The target is a thioredoxin-like fold domain-containing protein from Hyphomicrobiales, possibly a single domain of it. The binder is a nanobody, numbered sequentially along its chain.

Target sequence: MPLLLSLPAFAAELVMYTRNGCPFCLRFEREVAPVYAKTREGKAAPLRRIDLPAGGVRGEGLREPVIATPTFVLVEEGEEVGRITGYLNDDMFWGLLGRLVAVIETPDQVQRSGTQTQ

Starting nanobody: QVQLVESGGGLVQAGDSLRLSCAASGRTPSDYIDGWFRQALGKEREFVAVIIPSLGAAYYTDSVKGRFTISRDNAKNTVYLQMNSLKPEDTAVYYCARFYLTGINLGGPPGNDAYWGQGTQVTVSS

In silico complex, binder last:
Amino acid sequence: MPLLLSLPAFAAELVMYTRNGCPFCLRFEREVAPVYAKTREGKAAPLRRIDLPAGGVRGEGLREPVIATPTFVLVEEGEEVGRITGYLNDDMFWGLLGRLVAVIETPDQVQRSGTQTQ
Amino acid sequence: QVQLVESGGGLVQAGDSLRLSCAASGRTPSDYIDGWFRQALGKEREFVAVIIPSLGAAYYTDSVKGRFTISRDNAKNTVYLQMNSLKPEDTAVYYCARFYLTGINLGGPPGNDAYWGQGTQVTVSS
């Protein structure tokens, strides 16, 4: 019964498609990965790494094929919410990821609910 | 349905400045990012700078940080790249691009949900 102890099962995950020797992948591993799990974003979408095969990956849950590394795909319940292809630095990564994670954390942000306009 | 047209490229000497412009036309949806990329002869297209309106922030590749500035004029629907202290290594065709959050491509091959301009040549002679 998976629900009892880890009851706040993460509904989302961040899938990082990566490859050995990829320079920007290594930069991510130095700058972001060591702290990722302790952040609000990391708790909302735990990181999972996948080695990208030659020719890429396509299929279930992906909106487009993944053909480059690093590619970060935010997945909620097996379906892609959004992605970031490439990595520049930690500041940009956190900014972009924060926006993506915010989309899944506030699913009732239907703007017609009569709450204040934002 | 966005068209992007770059201008402002040319031949300059090392140490010179240039300002590139990217005029956008057509309907623009809400969540987009504007950026500049470049492709030197025989190399893959690489990221230069992006401006993200929703974050109020701009980001740069390491080799241009401190020398290049990306900015946007919303009234003119135009993105600029101010390039100072140019080096021969900056020689490339410069492309502006507009992409949506779900299709951001910072260094991969093309083919995401992105609109690209036709490019403008920048040549920096030593």
């Amino acid at each position: 019964m998976p629900l009892l102890l880890s009851l706040p099962a993460f509904a989302a995950e961040l899938v990082m498609y990566t490859r050995n020797g990829c320079p920007f992948c290594l930069r991510f591993e130095r700058e972001v990965a060591p702290v990722y799990a302790k952040t609000r974003e990391g708790k909302a979408a735990p990181l999972r790494r996948i080695d990208l095969p030659a020719g890429g990956v396509r299929g279930e849950g992906l909106r487009e094929p993944v053909i480059a590394t690093p590619t970060f795909v935010l997945v909620e319940e097996g379906e892609e919410v959004g992605r970031i292809t490439g990595y520049l630095n930690d500041d940009m990564f956190w900014g972009l990821l924060g926006r993506l994670v915010a989309v899944i954390e506030t699913p009732d942000q239907v703007q017609r609910s009569g709450t204040q306009t934002q | 349905q966005v068209q992007l047209v770059e201008s402002g490229g040319g031949l300059v000497q090392a140490g010179d400045s240039l300002r590139l412009s990217c005029a956008a036309s057509g309907r623009t949806p809400s969540d987009y990012i504007d950026g500049w990329f470049r492709q030197a002869l025989g190399k893959e297209r690489e990221f230069v700078a992006v401006i993200i309106p929703s974050l109020g922030a701009a980001y740069y590749t390491d080799s241009v940080k401190g020398r290049f500035t990306i900015s946007r004029d919303n009234a003119k629907n135009t993105v600029y790249l101010q390039m100072n202290s140019l080096k021969p290594e900056d020689t490339a065709v410069y492309y502006c691009a507009r992409f949506y959050l779900t299709g951001i491509n910072l260094g991969g091959p093309p083919g995401n949900d992105a609109y690209w301009g036709q490019g403008t040549q920048v040549t920096v002679s030593s």

The target site combines a strand running from Val81 to Thr85, the loop after it, and a helix bearing Asp91, Met92 and Arg99. The nanobody's CDR3 loop lies along the strand, while CDR2 faces the helix.

All structures and binding changes here come from computation, not measurement. Each mutant is compared with the template, the best design so far.

## Mutant 1: Gly107 to Asn

Gly107 in CDR3 only grazes the target's Thr85. With Asn here, how does binding compare with the template's?

Prediction: It binds better and becomes the template. Asn107 rests against the target's Phe24 and Gly86 and hydrogen-bonds to the Tyr87 backbone, probably anchoring the loop, although a few contacts with the helix are lost.

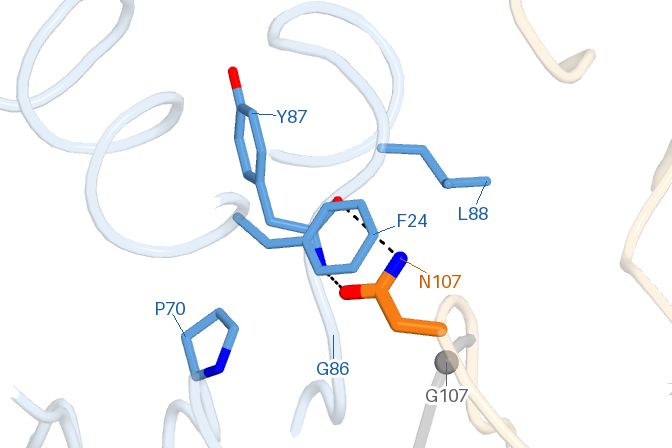
Gly107 to Asn near the target's Phe24, Gly86 and Tyr87, with the old side chain gray, the new one orange and target residues blue. The close-ups each come from a single predicted structure, whose polar contacts are dashed; only those that persist from model to model count as bonds in the text.

## Mutant 2: Leu101 to Ile

Leu101 in CDR3 touches the target's Leu96 and Arg99. What happens to binding with Ile?

Prediction: Binding stays put, and the template stands. Ile101 touches only Arg99. The binder's Thr102 and Ile104 gain backbone hydrogen bonds to the target's Arg83 while Asn107 loses its contacts, so the changes may cancel.

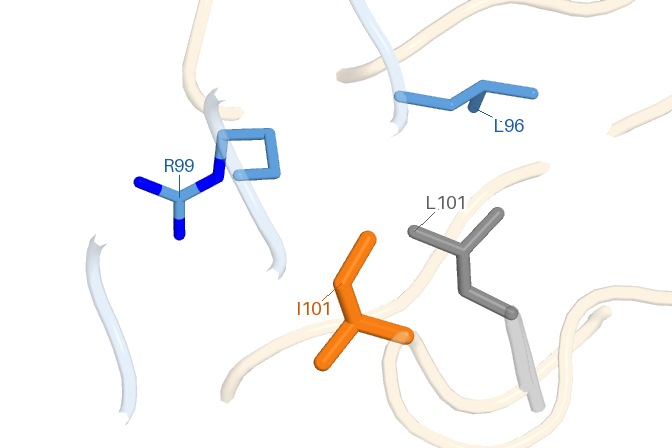
Leu101 to Ile beside the target's Leu96 and Arg99.

## Mutant 3: Asn107 to Ser

Asn107 contacts the target's Phe24, Gly86 and Tyr87. Does Ser make the binder less sticky?

Prediction: Yes, far less sticky, with no reliable bound structure. Ser may be too short to make the same contacts, but that leaves the size of the drop unexplained, since the starting design manages with Gly.

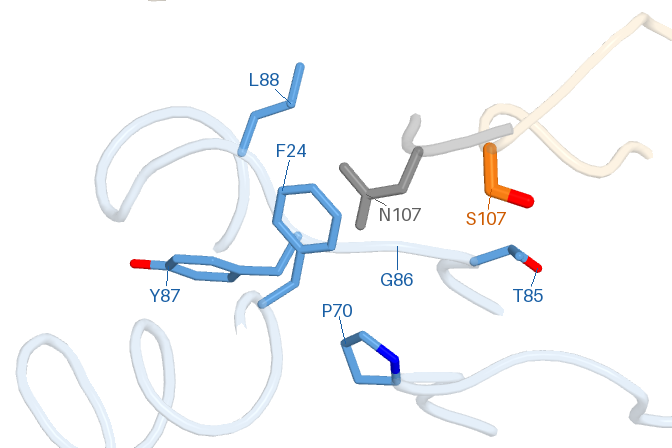
Asn107 to Ser, overlaid on the earlier pose, near the target's Phe24, Gly86 and Tyr87.

## Mutant 4: Tyr59 to Asp

Tyr59 in CDR2 lies against the target's Asp91 and Met92. Would Asp tighten or loosen the grip?

Prediction: Loosen it greatly, leaving the pose uncertain. Asp removes a broad ring and probably brings a negative charge close to Asp91.

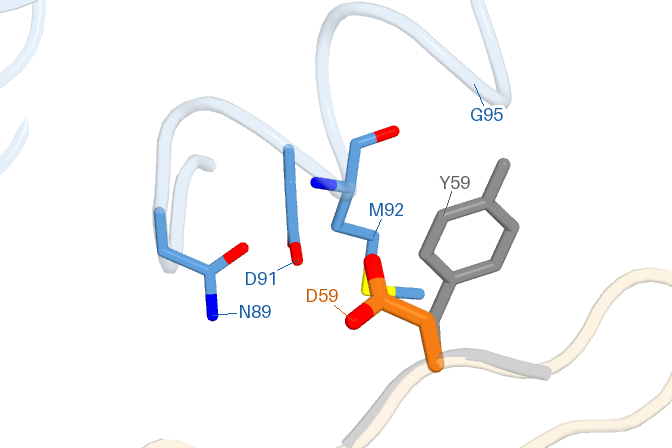
Tyr59 to Asp, overlaid on the earlier pose, near the target's Asp91 and Met92.

## Mutant 5: Thr102 to Leu

Thr102 in CDR3 sits against the target's Gly82. How does a Leu mutant compare with the template?

Prediction: It binds worse and has no dependable pose. The larger side chain may fit poorly with the loop as it lies in this template.

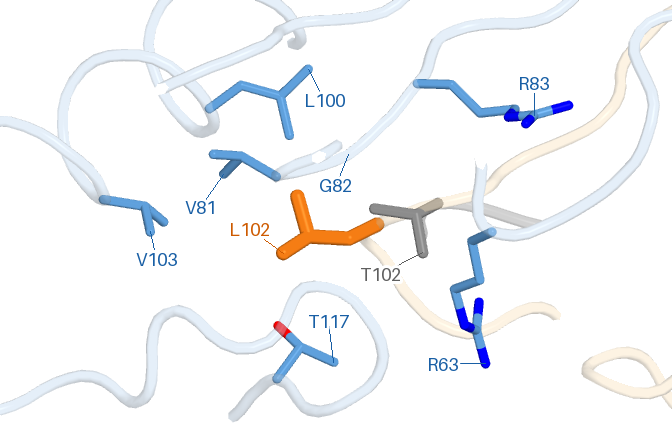
Thr102 to Leu near the target's Gly82, Arg83 and Leu100.

## Mutant 6: Tyr59 to His

His would put a smaller ring where Tyr59 meets the target's Asp91 and Met92. What happens to binding?

Prediction: Binding decreases sharply, and the model cannot place the binder with confidence. This more polar ring seems a poor cover for Met92.

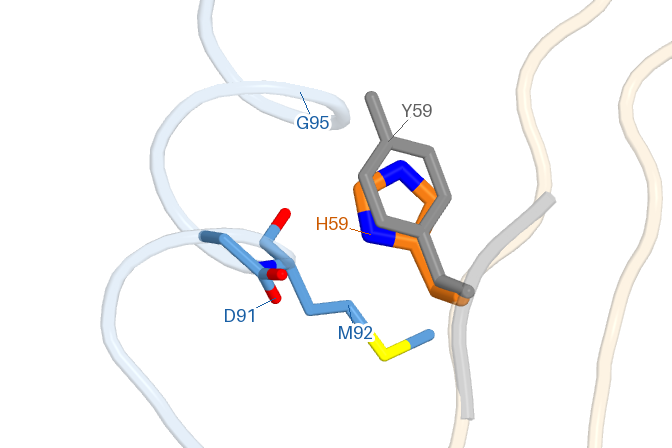
Tyr59 to His, overlaid on the earlier pose, near the target's Asp91 and Met92.

## Mutant 7: Leu55 to Gly

Leu55 in CDR2 leans on the target's Gly95 and Arg99. Is the binder less sticky with Gly?

Prediction: Yes, less sticky, and its placement is uncertain. Gly presumably gives up the side-chain contact with Arg99 and offers nothing in return.

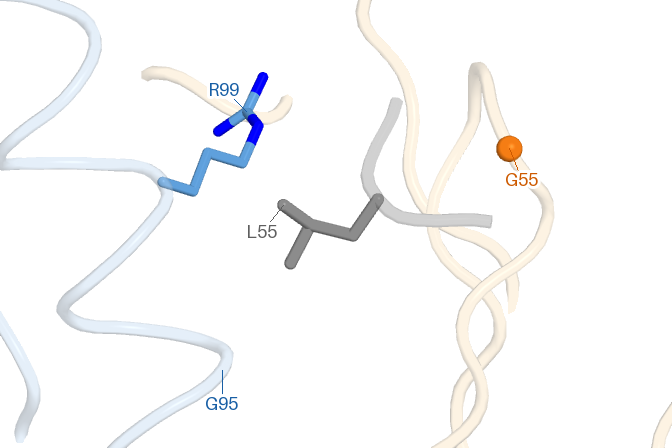
Leu55 to Gly, overlaid on the earlier pose, near the target's Gly95 and Arg99.

## Mutant 8: Tyr59 to Met

Met would replace the Tyr59 ring with a flexible, nonpolar chain beside the target's Asp91 and Met92. Would the grip tighten or loosen?

Prediction: It loosens greatly, and no trustworthy pose emerges. Nonpolar character alone appears insufficient, so shape probably matters too.

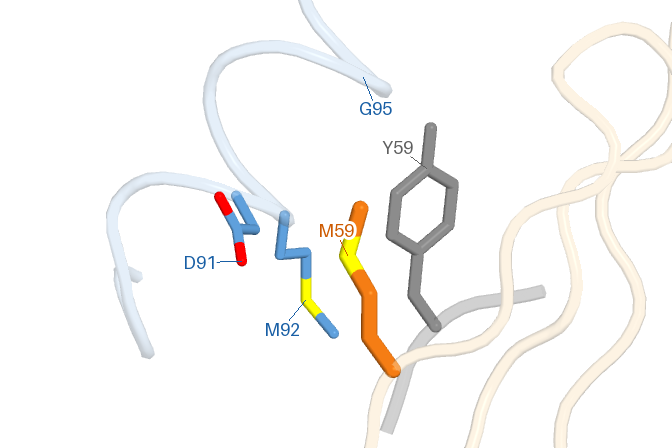
Tyr59 to Met near the target's Asp91, Met92 and Gly95.

## Mutant 9: Thr102 to Glu

Glu would add length and charge where Thr102 touches the target's Gly82. How does this mutant compare?

Prediction: It binds worse, with an unresolved pose. Leu and Glu differ in chemistry, so their shared setback suggests that this template prefers a compact residue.

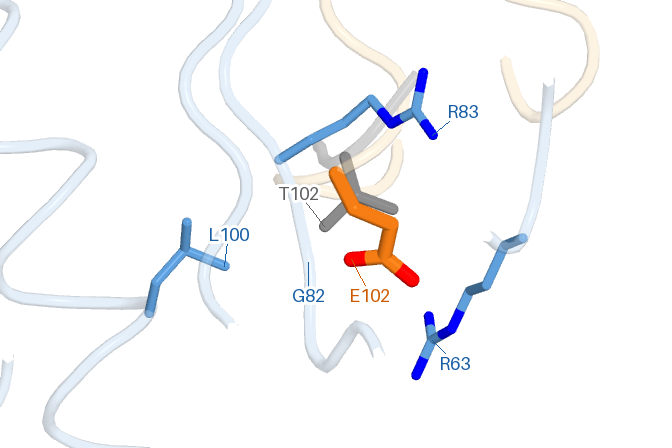
Thr102 to Glu near the target's Arg63, Gly82 and Arg83.

## Mutant 10: Leu55 to Asp

Leu55 makes nonpolar contact with the target's Gly95 and Arg99. What happens to binding with Asp?

Prediction: Binding increases, and this mutant becomes the template. Asp55 forms a salt bridge with Arg99, which the binder's Ile52 now touches too. Pairing with the arginine's charge appears more valuable than Leu's packing.

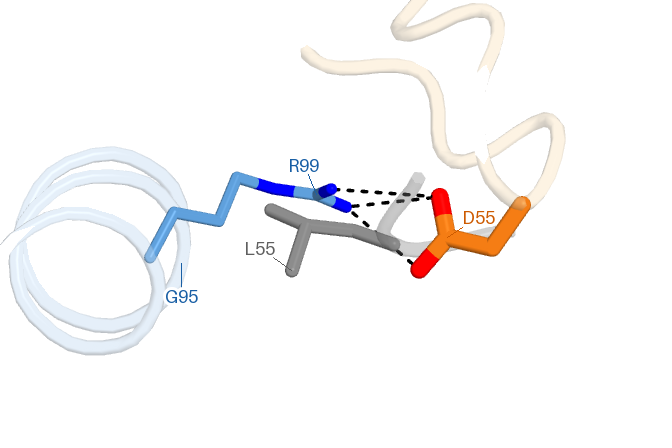
Leu55 to Asp beside the target's Gly95 and Arg99.

## Mutant 11: Tyr59 to Asn

Tyr59 now covers the target's Asp91, Met92 and Gly95. Does Asn make the binder less sticky?

Prediction: Yes, much less, and the pose is unreliable. Asn is neutral, which suggests that losing the ring, more than adding charge, also hurt the Asp mutant.

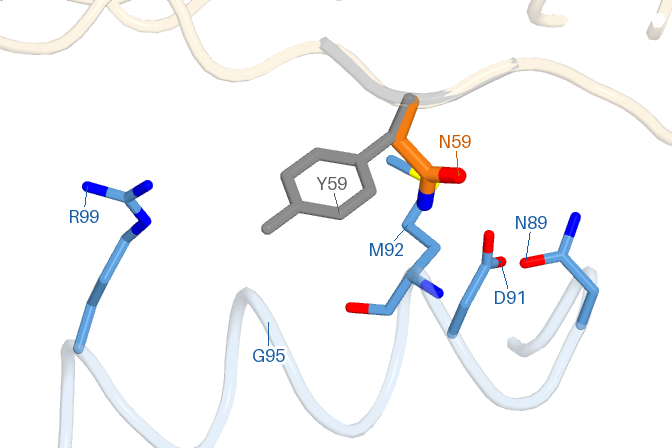
Tyr59 to Asn, overlaid on the earlier pose, near the target's Asp91, Met92 and Gly95.

## Mutant 12: Gly103 to Asn

Gly103 in CDR3 just brushes the target's Arg83. Would Asn tighten or loosen the grip?

Prediction: Tighten it greatly, giving a new template. Asn103 hydrogen-bonds to the target's Glu64, and the binder's Ile104 gains a backbone hydrogen bond with Arg83. Together these probably hold CDR3 against the strand, outweighing the loss of Asn107's contacts.

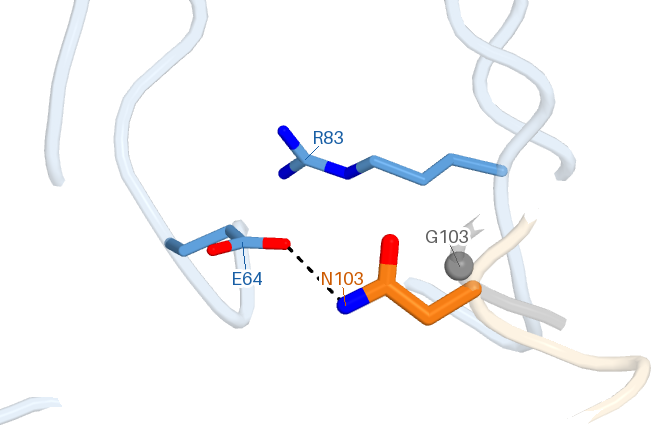
Gly103 to Asn near the target's Glu64 and Arg83.

## Mutant 13: Ile52 to Val

Ile52 in CDR2 rests on the target's Arg99. How does the shorter Val compare?

Prediction: It binds comparably, so Ile stays. Val52 still reaches Arg99, suggesting that the extra carbon contributes little.

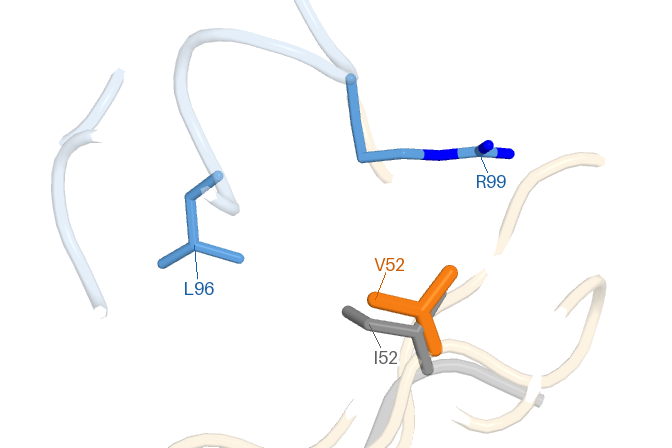
Ile52 to Val near the target's Leu96 and Arg99.

## Mutant 14: Asn105 to His

Asn105 in CDR3 lies against the target's Thr85. What happens to binding with His?

Prediction: Binding holds steady, and Asn stays. His105 keeps that contact. The binder's Leu106 gains contacts with the target's Ile84 and Leu96, and Asn107 adds a backbone hydrogen bond to Thr85, yet these bring no clear benefit.

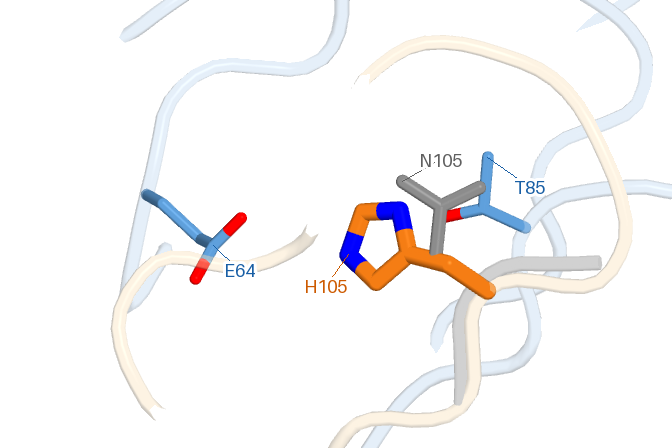
Asn105 to His near the target's Glu64 and Thr85.

## Mutant 15: Thr102 to Leu

In the current template, Thr102 forms a backbone hydrogen bond with the target's Arg83 and touches Leu100. Does Leu make this binder less sticky?

Prediction: No, about equally sticky, and Thr stays. Leu102 keeps the backbone bond but loses the Leu100 contact. The mutation that hurt earlier is now tolerated, perhaps because CDR3 is better anchored.

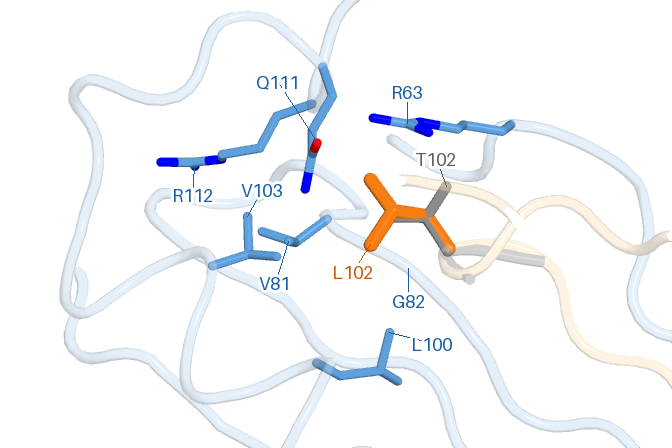
Thr102 to Leu near the target's Val81, Gly82 and Leu100.

## Mutant 16: Tyr59 to Arg

Tyr59 covers the target's Asp91, Met92 and Gly95, and now hydrogen-bonds to Arg99. Would Arg tighten or loosen the grip?

Prediction: Loosen it greatly. Arg59 still touches Met92 and forms a salt bridge and a hydrogen bond with Asp91, but it leaves Gly95. The target's Arg99 trades its salt bridge with the binder's Asp55 for one with Asp31. The new charge pairs apparently cannot replace the ring's fit.

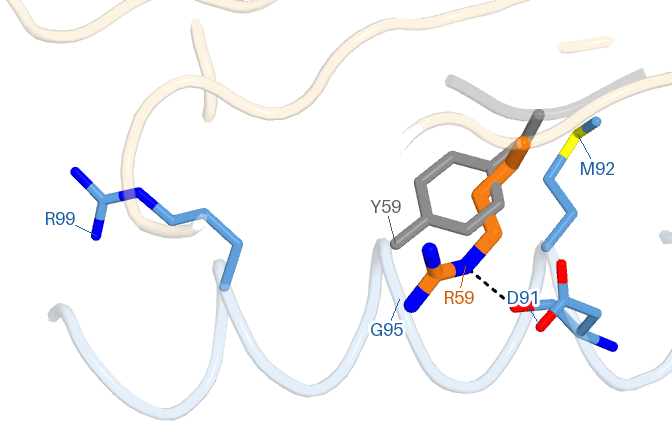
Tyr59 to Arg near the target's Asp91, Met92 and Arg99.

## Mutant 17: Gly111 to Arg

Gly111 in CDR3 makes only glancing contact with the target's Glu64. How does an Arg mutant compare?

Prediction: It binds comparably, so Gly stays. Arg111 finds no stable partner on the target, and a nearby opposite charge seems to add nothing unless the two meet.

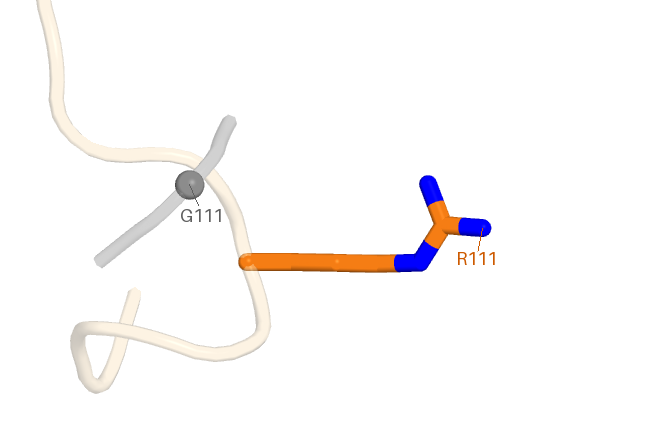
Gly111 to Arg, with the old binder overlaid on the new pose and no target residue close enough to draw.

## Mutant 18: Tyr59 to Phe

Phe lacks the hydroxyl of Tyr59, which bonds to the target's Arg99 and lies over Asp91, Met92 and Gly95. What happens to binding?

Prediction: Binding stays put, and the template stands. Phe59 keeps all three packing contacts and loses only the hydrogen bond, pointing to the six-membered ring as the essential feature.

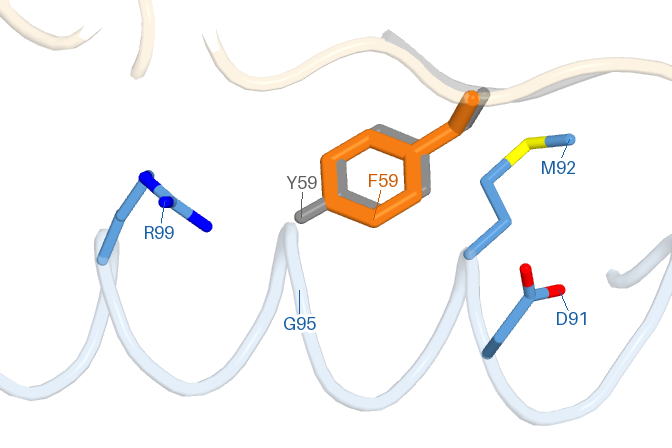
Tyr59 to Phe near the target's Asp91, Met92, Gly95 and Arg99.

## The final design

Mutant 12 is the best overall, carrying Gly107 to Asn, Leu55 to Asp and Gly103 to Asn. It is predicted to bind far better than the start, with a confidently modelled interface.

Final nanobody: QVQLVESGGGLVQAGDSLRLSCAASGRTPSDYIDGWFRQALGKEREFVAVIIPSDGAAYYTDSVKGRFTISRDNAKNTVYLQMNSLKPEDTAVYYCARFYLTNINLNGPPGNDAYWGQGTQVTVSS

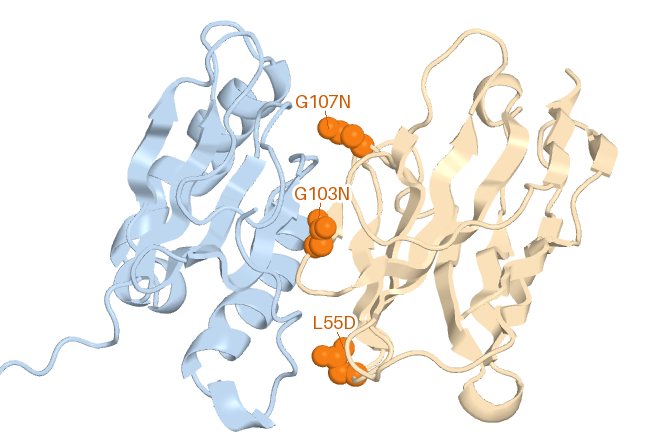
The final complex, with the target pale blue, the binder pale orange and side chains that differ from the start as orange spheres.

## What this target wants

On the helix, the predictions favor Tyr or Phe at binder position 59, covering the target's Asp91, Met92 and Gly95, and Asp at 55 to pair with Arg99. Along the strand, they favor backbone hydrogen bonds from binder residues 102, 104 and 106 to the target's Arg83 and Thr85, with Asn103 reaching Glu64. Asn107 helps when introduced, although its contacts do not persist.

The binder's Phe47, Ile104 and Leu106 supply nonpolar contacts, while Asp62 and Lys65 pair with the target's Arg27 and Asp91, but none of these is tested by mutation. Binder positions 52, 101, 105 and 111 each tolerate the one substitution tried.

The predictions argue against losing the six-membered ring at 59, placing Gly at 55 or Ser at 107, and enlarging residue 102 before CDR3 is well anchored.